# Side-chain substitutions in a minibinder for an EthD family reductase

The target is an EthD family reductase from Halioglobus maricola.

Target sequence: MLGEHIVIKLVYCIAKRDDVDLADFYRIWLEEHGPLVKSLASDLQAVKYVQSHTILPQVNQMFKGARDGLGDPFEGITEVWWESEEDLTQALQTPEGLRAAARLVEDESRIIDFAKSRVFMTEEHTIF

Starting minibinder sequence: SLESELTALLQKLKAQVPGAKSVEVLPPEGDLFVIRVESDEVIIDYYIDEKGEPVGKVVENRKTGEMMPAKIDKETKKILKKIGKVLVALANQ

Predicted complex (target, then binder):
Amino acid sequence: MLGEHIVIKLVYCIAKRDDVDLADFYRIWLEEHGPLVKSLASDLQAVKYVQSHTILPQVNQMFKGARDGLGDPFEGITEVWWESEEDLTQALQTPEGLRAAARLVEDESRIIDFAKSRVFMTEEHTIF
Amino acid sequence: SLESELTALLQKLKAQVPGAKSVEVLPPEGDLFVIRVESDEVIIDYYIDEKGEPVGKVVENRKTGEMMPAKIDKETKKILKKIGKVLVALANQ
Repeated sequence: MLGEHIVIKLVYCIAKRDDVDLADFYRIWLEEHGPLVKSLASDLQAVKYVQSHTILPQVNQMFKGARDGLGDPFEGITEVWWESEEDLTQALQTPEGLRAAARLVEDESRIIDFAKSRVFMTEEHTIF
Repeated sequence: SLESELTALLQKLKAQVPGAKSVEVLPPEGDLFVIRVESDEVIIDYYIDEKGEPVGKVVENRKTGEMMPAKIDKETKKILKKIGKVLVALANQ
């Protein structure tokens, strides 16, 4: 269909810093970082933000045991949606969007080990 | 004086940036203090919140115009915390 924008999603596979207690990591991420993201969402032109906290370690160990060389799970995943690539790129070309992005990087550095983490843009393909 | 202390701290901040030619306190952006350090290669904006805490850094490549968020290194953050304390004190005069 002509003129349709493709929704895009950032996926952030998050590893906790070694020097942060696990309970403090989840508390700060949910109760401090999450509200900051929410307050900056319009500056980023982001339309949805979801945190997924890693659970069920015994089930995760079963998944790992079945797949040779599978790494350890991340402590969680952040997902952020934009209505289009243009919305994302336009936001990051504005002073307020760049400022918002810089504030998030700085806040993340309190609890996230960037070297062990992965962030990347994706396009969803719903199977069911 | 707070003004002379700010001037000295700004020079320390400038010294953290290779080739820096200027450092300036810009007009606030919303409730954030903004400090700009410029060299021939980059323009760096540092953001400090109303409590005096450094909260962000944006780097512009002067040749391409490309702007990127970046993490504030530990040594620079120490200087910015001192600057933030002075800026808050000046704002409360």

Every structure and binding outcome here is a computed prediction, not a measurement.

## Trial 1: Serine in place of Thr76

The first substitution puts serine in place of Thr76, in the binder's second helix, and its predicted effect on binding is favorable. Neither side chain keeps a stable contact with the target. Serine retains the hydroxyl and drops a methyl group, while elsewhere the binder's Leu32 eases away from the target's Arg99. These contacts do not explain the gain. The Ser76 variant becomes the reference, meaning the best design so far, on which each new trial is built and against which it is judged.

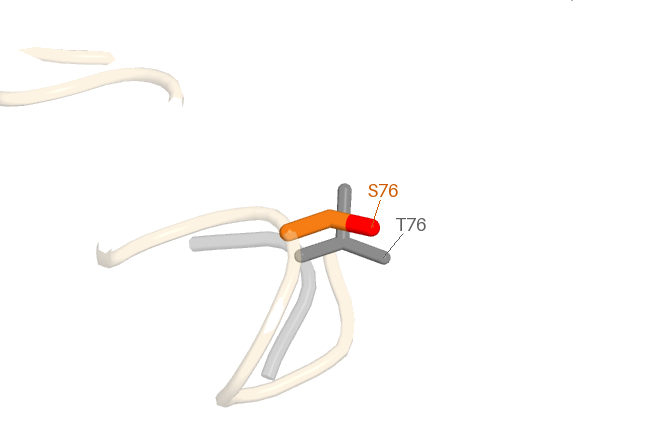
Serine in place of Thr76, with the old side chain gray, the new one orange, and no target residue (otherwise blue) near enough to draw. Dashes in these pictures mark polar contacts in a single prediction; a bond that most other predictions lack is treated as absent in the text.

## Trial 2: Phenylalanine in place of Val58

With phenylalanine in place of Val58, on the binder's fourth strand, predicted binding is greatly weakened relative to the reference. Valine rests against the target's Leu98, pairing two aliphatic side chains, whereas the variant has no reliable placement on the target. Phenylalanine is hydrophobic too, so the likely problem is fitting its broad, rigid ring into this spot. Val58 stays.

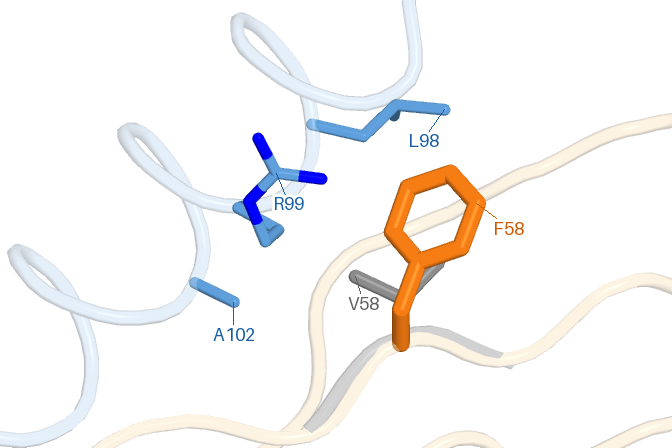
Phenylalanine in place of Val58, overlaid on the reference pose beside the target's Leu98, Arg99 and Ala102.

## Trial 3: Lysines in place of Tyr47 and Pro69

This variant has lysine in place of both Tyr47, on the binder's third strand, and Pro69, on its fifth. What it is predicted to do to binding is reduce it sharply. In the reference, Tyr47 lies against the target's Arg99, and Pro69 sits on the target's Ala101 and Ala102. With the lysines, no convincing complex emerges.

One lysine would bring a positive charge close to an arginine, and the other would put a charge over a small nonpolar patch. Either could be costly, and this trial cannot separate them. Both are dropped.

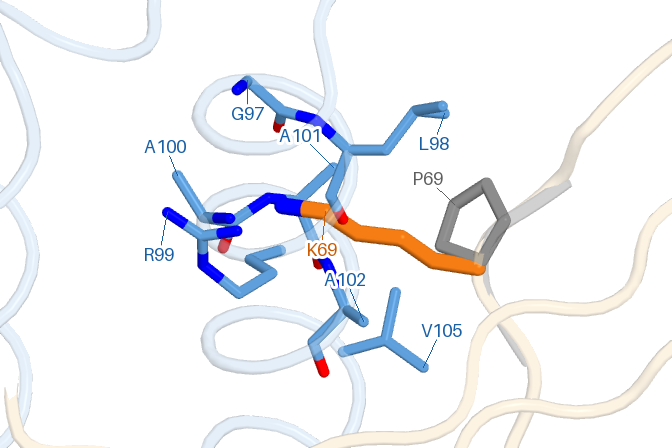
Lysine in place of Pro69, overlaid on the reference pose, with target residues including Leu98, Ala101, Ala102 and Val105.

## Trial 4: Glutamine in place of Pro69

Given glutamine in place of Pro69, the binder is expected to hold the target far more loosely. Proline's compact ring meets the target's Ala101 and Ala102, whose tiny side chains let a partner come close to the helix. The glutamine variant's position is too uncertain to assign contacts. Since glutamine is neutral, a loss here does not require a charge, and proline's shape or its restraint on the backbone may be what matters. The reference keeps Pro69.

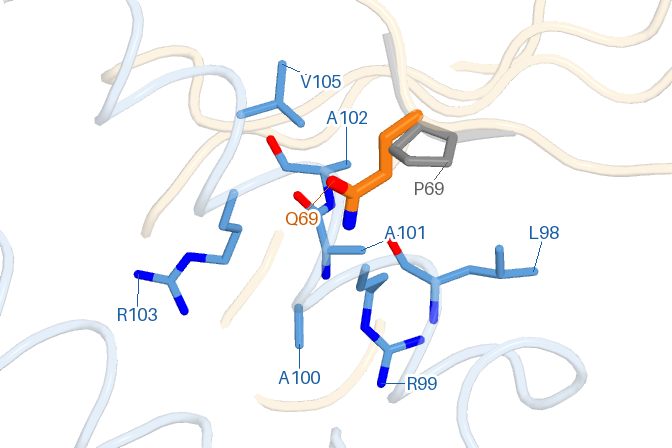
Glutamine in place of Pro69, overlaid on the reference pose near the target's Ala101, Ala102 and their neighbors.

## Trial 5: Methionine in place of Lys77

Within the binder's second helix, methionine in place of Lys77 decreases predicted affinity for the target. Lysine forms a salt bridge with the target's Glu106. Methionine, similarly long and flexible, still reaches that glutamate and lies against it, but has no charge to offer the carboxylate. The charge pairing therefore seems to be worth more than simple contact, and Lys77 is retained.

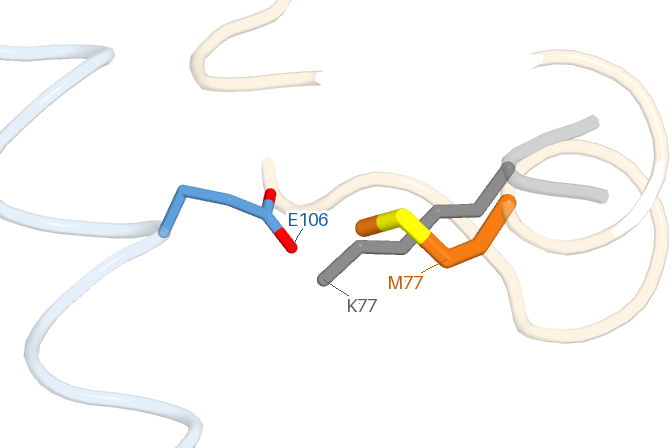
Methionine in place of Lys77, next to the target's Glu106.

## Trial 6: Arginine in place of Tyr47

Arginine in place of the binder's Tyr47 has a strongly unfavorable effect on computed binding. The tyrosine ring gives the target's Arg99 a flat surface to lean on, and the variant finds no dependable binding arrangement. Aromatic rings generally make good partners for arginine, whereas a second arginine may repel it. This also suggests that Lys47 could have contributed to the loss in trial 3. The substitution is discarded.

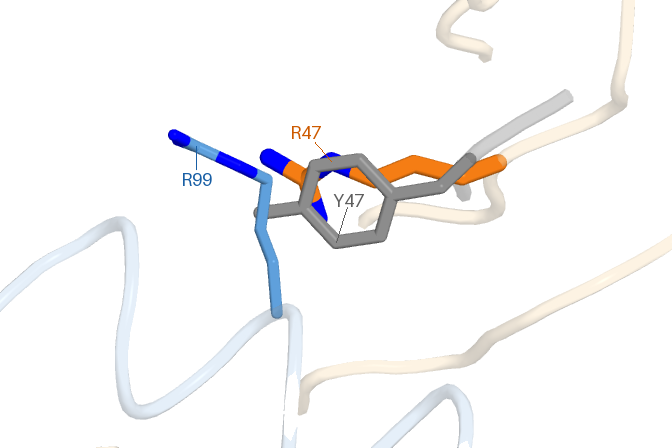
Arginine in place of Tyr47, shown with the target's Arg99.

## Trial 7: Isoleucine in place of Glu29

For isoleucine in place of Glu29, in a binder loop, the prediction is weaker binding than the reference. Glutamate both touches the target's Arg99 and forms a salt bridge with it. The isoleucine variant cannot be placed on the target with confidence. A plausible reading is that the arginine loses its acidic partner and gets nothing suitable in return. Glu29 remains.

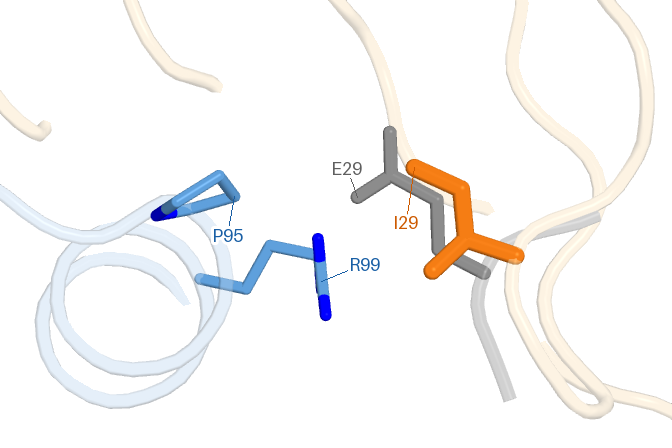
Isoleucine in place of Glu29, shown with the target's Pro95 and Arg99.

## Trial 8: Leucine in place of Glu29

What leucine in place of the binder's Glu29 does to modelled binding is reduce it severely. Again the carboxylate that pairs with the target's Arg99 is gone, and again the complex is poorly defined. Leucine branches farther from the backbone than isoleucine, but the contacts do not reveal why its loss is larger. Neither aliphatic residue appears to make up for the salt bridge, and the reference is unchanged.

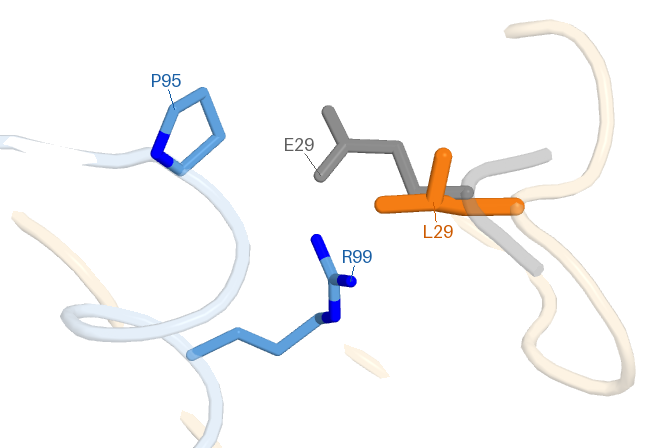
Leucine in place of Glu29, with the target's Pro95 and Arg99 alongside.

## Trial 9: Methionine in place of Pro69

With methionine in place of Pro69, the design is predicted to bind much more loosely. Proline's fit against the target's Ala101 and Ala102 gives way to an uncertain binding position. Methionine is nonpolar, so hydrophobic character alone does not seem to satisfy this site. A long, flexible chain is probably a poor stand-in for a short, closed ring, and it is not carried forward.

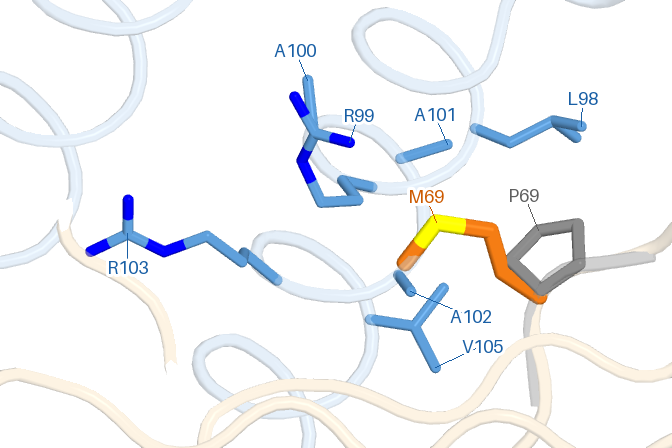
Methionine in place of Pro69, overlaid on the reference pose by the target's Leu98, Ala101, Ala102 and Val105.

## Trial 10: Tryptophan in place of Glu29, aspartate in place of Leu32

Within the binder, tryptophan in place of Glu29 and aspartate in place of Leu32, on the second strand, together leave predicted affinity about the same. Position 29 gives up its salt bridge, but the tryptophan spreads across the target's Pro95, Glu96 and Arg99. Meanwhile Asp32 forms its own salt bridge with Arg99, where leucine only grazed the target's Arg99 and Arg103.

The arginine's acidic partner has in effect moved to another binder position. That may be why losing Glu29 is tolerated here, although tryptophan's wider contact could also compensate. With no clear gain, neither substitution is adopted.

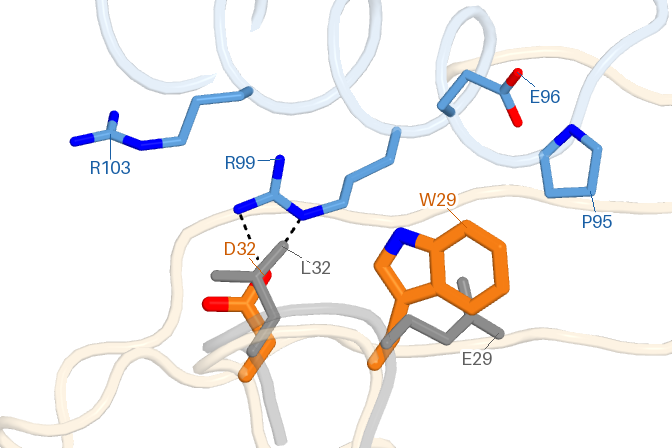
Tryptophan in place of Glu29 and aspartate in place of Leu32, with the target's Pro95, Glu96, Arg99 and Arg103.

## Trial 11: Valine in place of Ala70

Valine in place of Ala70, in the loop after the binder's fifth strand, has a favorable predicted effect on binding. Like alanine, it makes only glancing contact with the target's Val105 and Glu106. Elsewhere, the binder's Leu32 settles back against the target's Arg99. A branched side chain might steady the loop, but the local contacts offer no clear explanation. Val70 joins Ser76 in the reference.

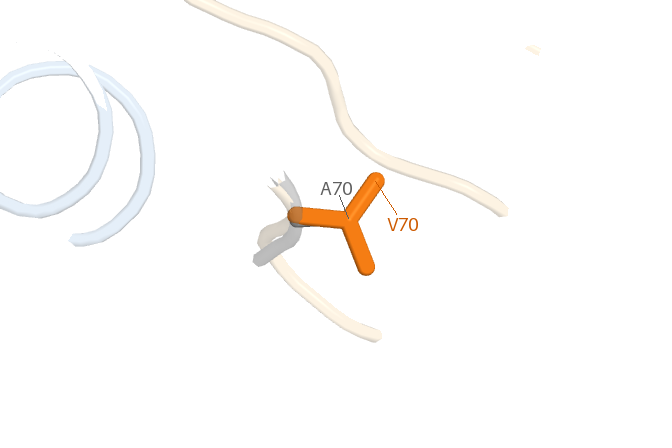
Valine in place of Ala70, with no target residue close enough to be shown.

## Trial 12: Phenylalanine in place of Lys57

With phenylalanine in place of Lys57, on the binder's fourth strand, computed binding falls far below the reference. Lysine only brushes the target's Ala102, yet the variant has no trustworthy bound arrangement. So slight a contact does not account for the loss. The ring might crowd the target helix or disturb the binder's own sheet. Lys57 is kept.

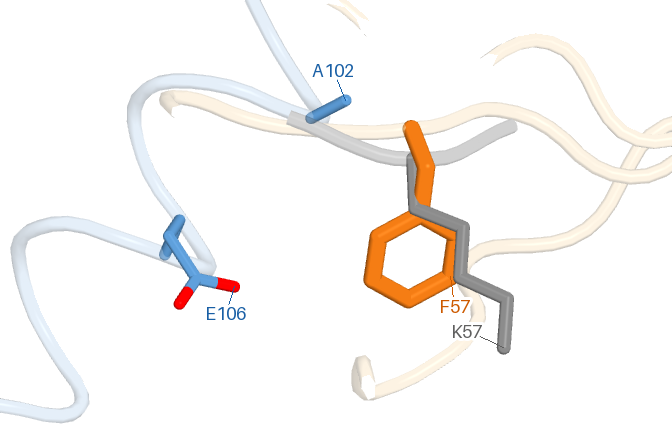
Phenylalanine in place of Lys57, overlaid on the reference pose near the target's Ala102 and Glu106.

## Trial 13: Aspartate in place of Pro69

What aspartate in place of the binder's Pro69 is expected to do to binding is cut it drastically. Proline covers the target's Ala101 and Ala102, while the variant yields no reliable contacts to compare. Aspartate is short, so excess length is unlikely to be the whole story at this position. Its carboxylate would have to shed water to sit on two methyl groups that offer no polar partner. Proline stays.

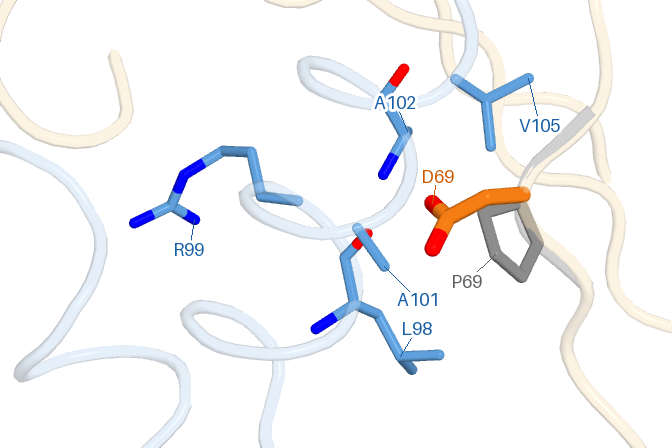
Aspartate in place of Pro69, overlaid on the reference pose with the target's Leu98, Arg99, Ala101, Ala102 and Val105.

## Trial 14: Glutamate in place of Pro69

Carrying glutamate in place of Pro69, the binder is predicted to grip the target far more loosely. Where proline has a defined seat on the target's Ala101 and Ala102, this variant's placement is unresolved. The extra methylene brings no rescue over aspartate, which fits a preference for a compact, nonpolar ring here. The reference stands.

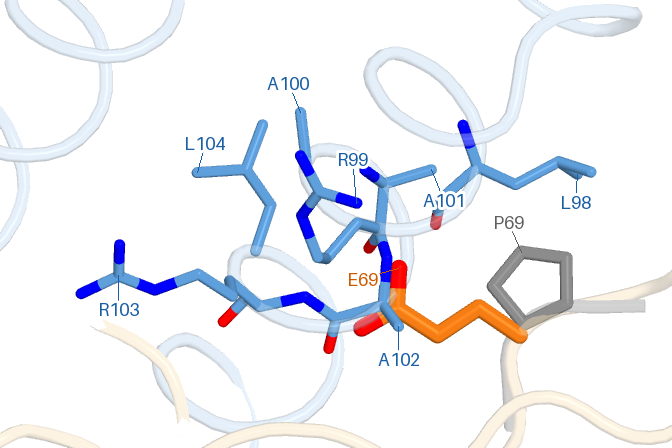
Glutamate in place of Pro69, overlaid on the reference pose along the target's Leu98 through Leu104.

## Trial 15: Isoleucine in place of Pro69, leucine in place of Lys71

Within the binder, isoleucine in place of Pro69 plus leucine in place of the loop residue Lys71 decreases modelled affinity. Isoleucine keeps the contacts with the target's Ala101 and Ala102 and adds Leu98. Leucine keeps lysine's contact with the target's Ser109 and also reaches Val105, Glu106 and Phe114. Elsewhere, the binder's Leu32 picks up the target's Arg103, while the binder's Val58 loses its hold on Leu98.

Touching more of the target is evidently no guarantee of a better prediction. Losing proline's rigidity or the Val58 contact may outweigh the additions, but the cost cannot be assigned to either substitution alone. Both are set aside.

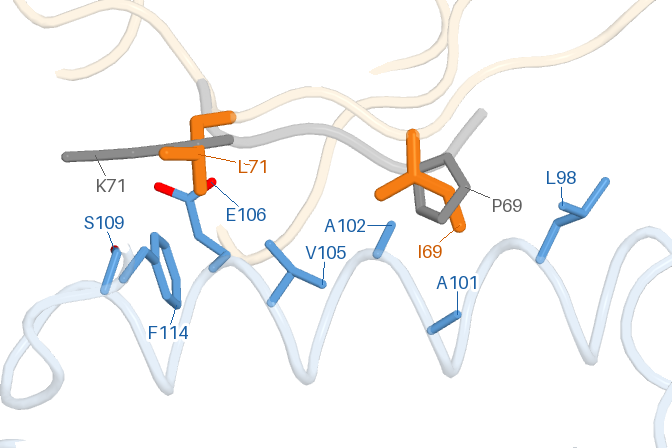
Isoleucine in place of Pro69 and leucine in place of Lys71, with the target's Leu98, Ala101, Ala102, Val105, Glu106, Ser109 and Phe114.

## Trial 16: Tryptophan in place of Tyr47, lysine in place of Met67

This trial combines tryptophan in place of Tyr47 with lysine in place of Met67, on the binder's fifth strand, and the predicted effect is favorable for binding. Both positions keep their partners: Trp47 lies against the target's Arg99, and Lys67 against the target's Leu98.

Unlike the lysine and arginine tried at position 47, tryptophan preserves an aromatic face and enlarges it. At position 67, lysine's hydrocarbon stem can plausibly do methionine's job while its charged tip stays in water. Either or both may supply the gain, and they enter the reference together.

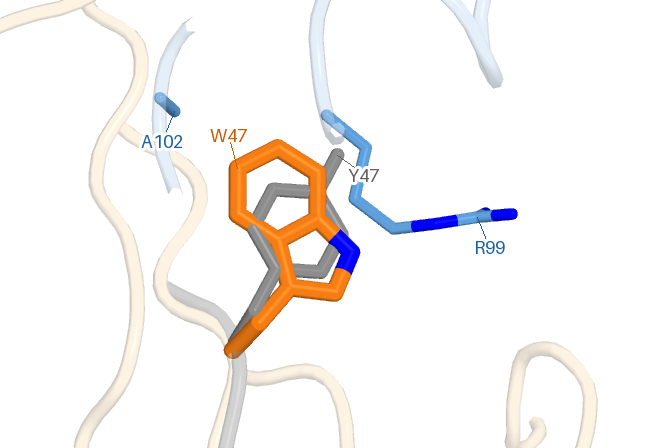
Tryptophan in place of Tyr47, beside the target's Arg99 and Ala102.

## Trial 17: Phenylalanine in place of Asp45, leucine in place of Val58

With phenylalanine in place of Asp45, on the binder's third strand, and leucine in place of Val58, predicted binding is improved relative to the reference. By this stage, valine only skims the target's Leu98 and Ala102. The longer leucine makes firm contact with Leu98, and the binder's Trp47 now also rests on Ala102. Leucine may supply reach without the rigid bulk of the phenylalanine in trial 2.

Position 45 has no lasting target contact before or after, though an indirect contribution cannot be excluded. Both substitutions are kept.

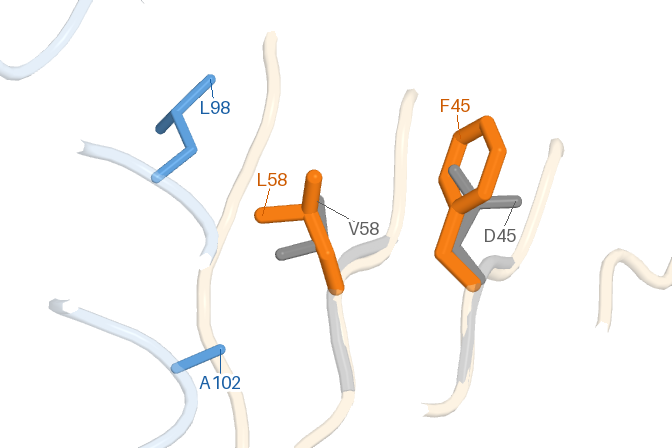
Leucine in place of Val58 and phenylalanine in place of Asp45, with the target's Leu98 and Ala102.

## The final design

The best design is the one from trial 17, with a confidently modelled interface and far better predicted binding than the start. Its substituted residues are Phe45, Trp47, Leu58, Lys67, Val70 and Ser76.

Final minibinder sequence: SLESELTALLQKLKAQVPGAKSVEVLPPEGDLFVIRVESDEVIIFYWIDEKGEPVGKLVENRKTGEKMPVKIDKESKKILKKIGKVLVALANQ

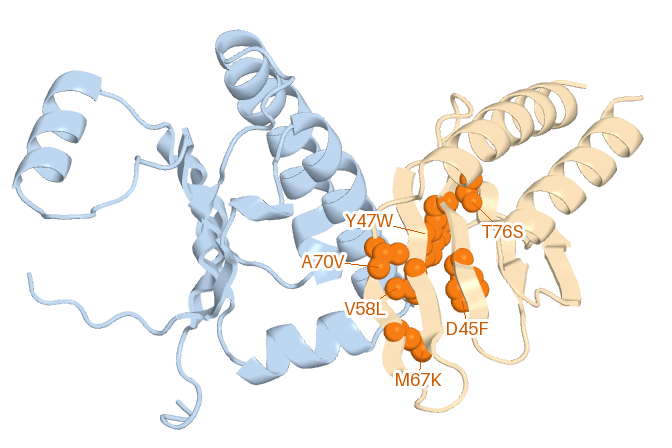
The whole final complex, with the target pale blue, the binder pale orange and side chains that differ from the start as orange spheres.

## What this target wants from a binder

The predictions favor a binder that covers the target's helical Leu98, Ala101 and Ala102 with close-fitting nonpolar groups and supplies opposite charges to Arg99 and Glu106. Over the two alanines, they favor proline at binder position 69, since every variant replacing it ranks lower. Against Leu98, the best design uses leucine at position 58 and lysine at position 67, each introduced as half of a pair.

The target's Arg99 is best served by an aromatic ring at binder position 47 and a nearby acid. Glu29 provides that acid, with Leu32 lying alongside the arginine, although Asp32 combined with Trp29 does about as well. For the target's Glu106, the predictions favor a positive charge at binder position 77. The binder's Ile72, never varied, adds packing and a backbone hydrogen bond to that glutamate, while its Lys71 rests on the target's Ser109.

The predictions argue against a positive charge at binder position 47, aliphatic replacements for Glu29 or Lys77, and phenylalanine at position 57 or 58. They also reward two small changes with little or no target contact, Val70 and Ser76, so residues just outside the interface deserve attention too.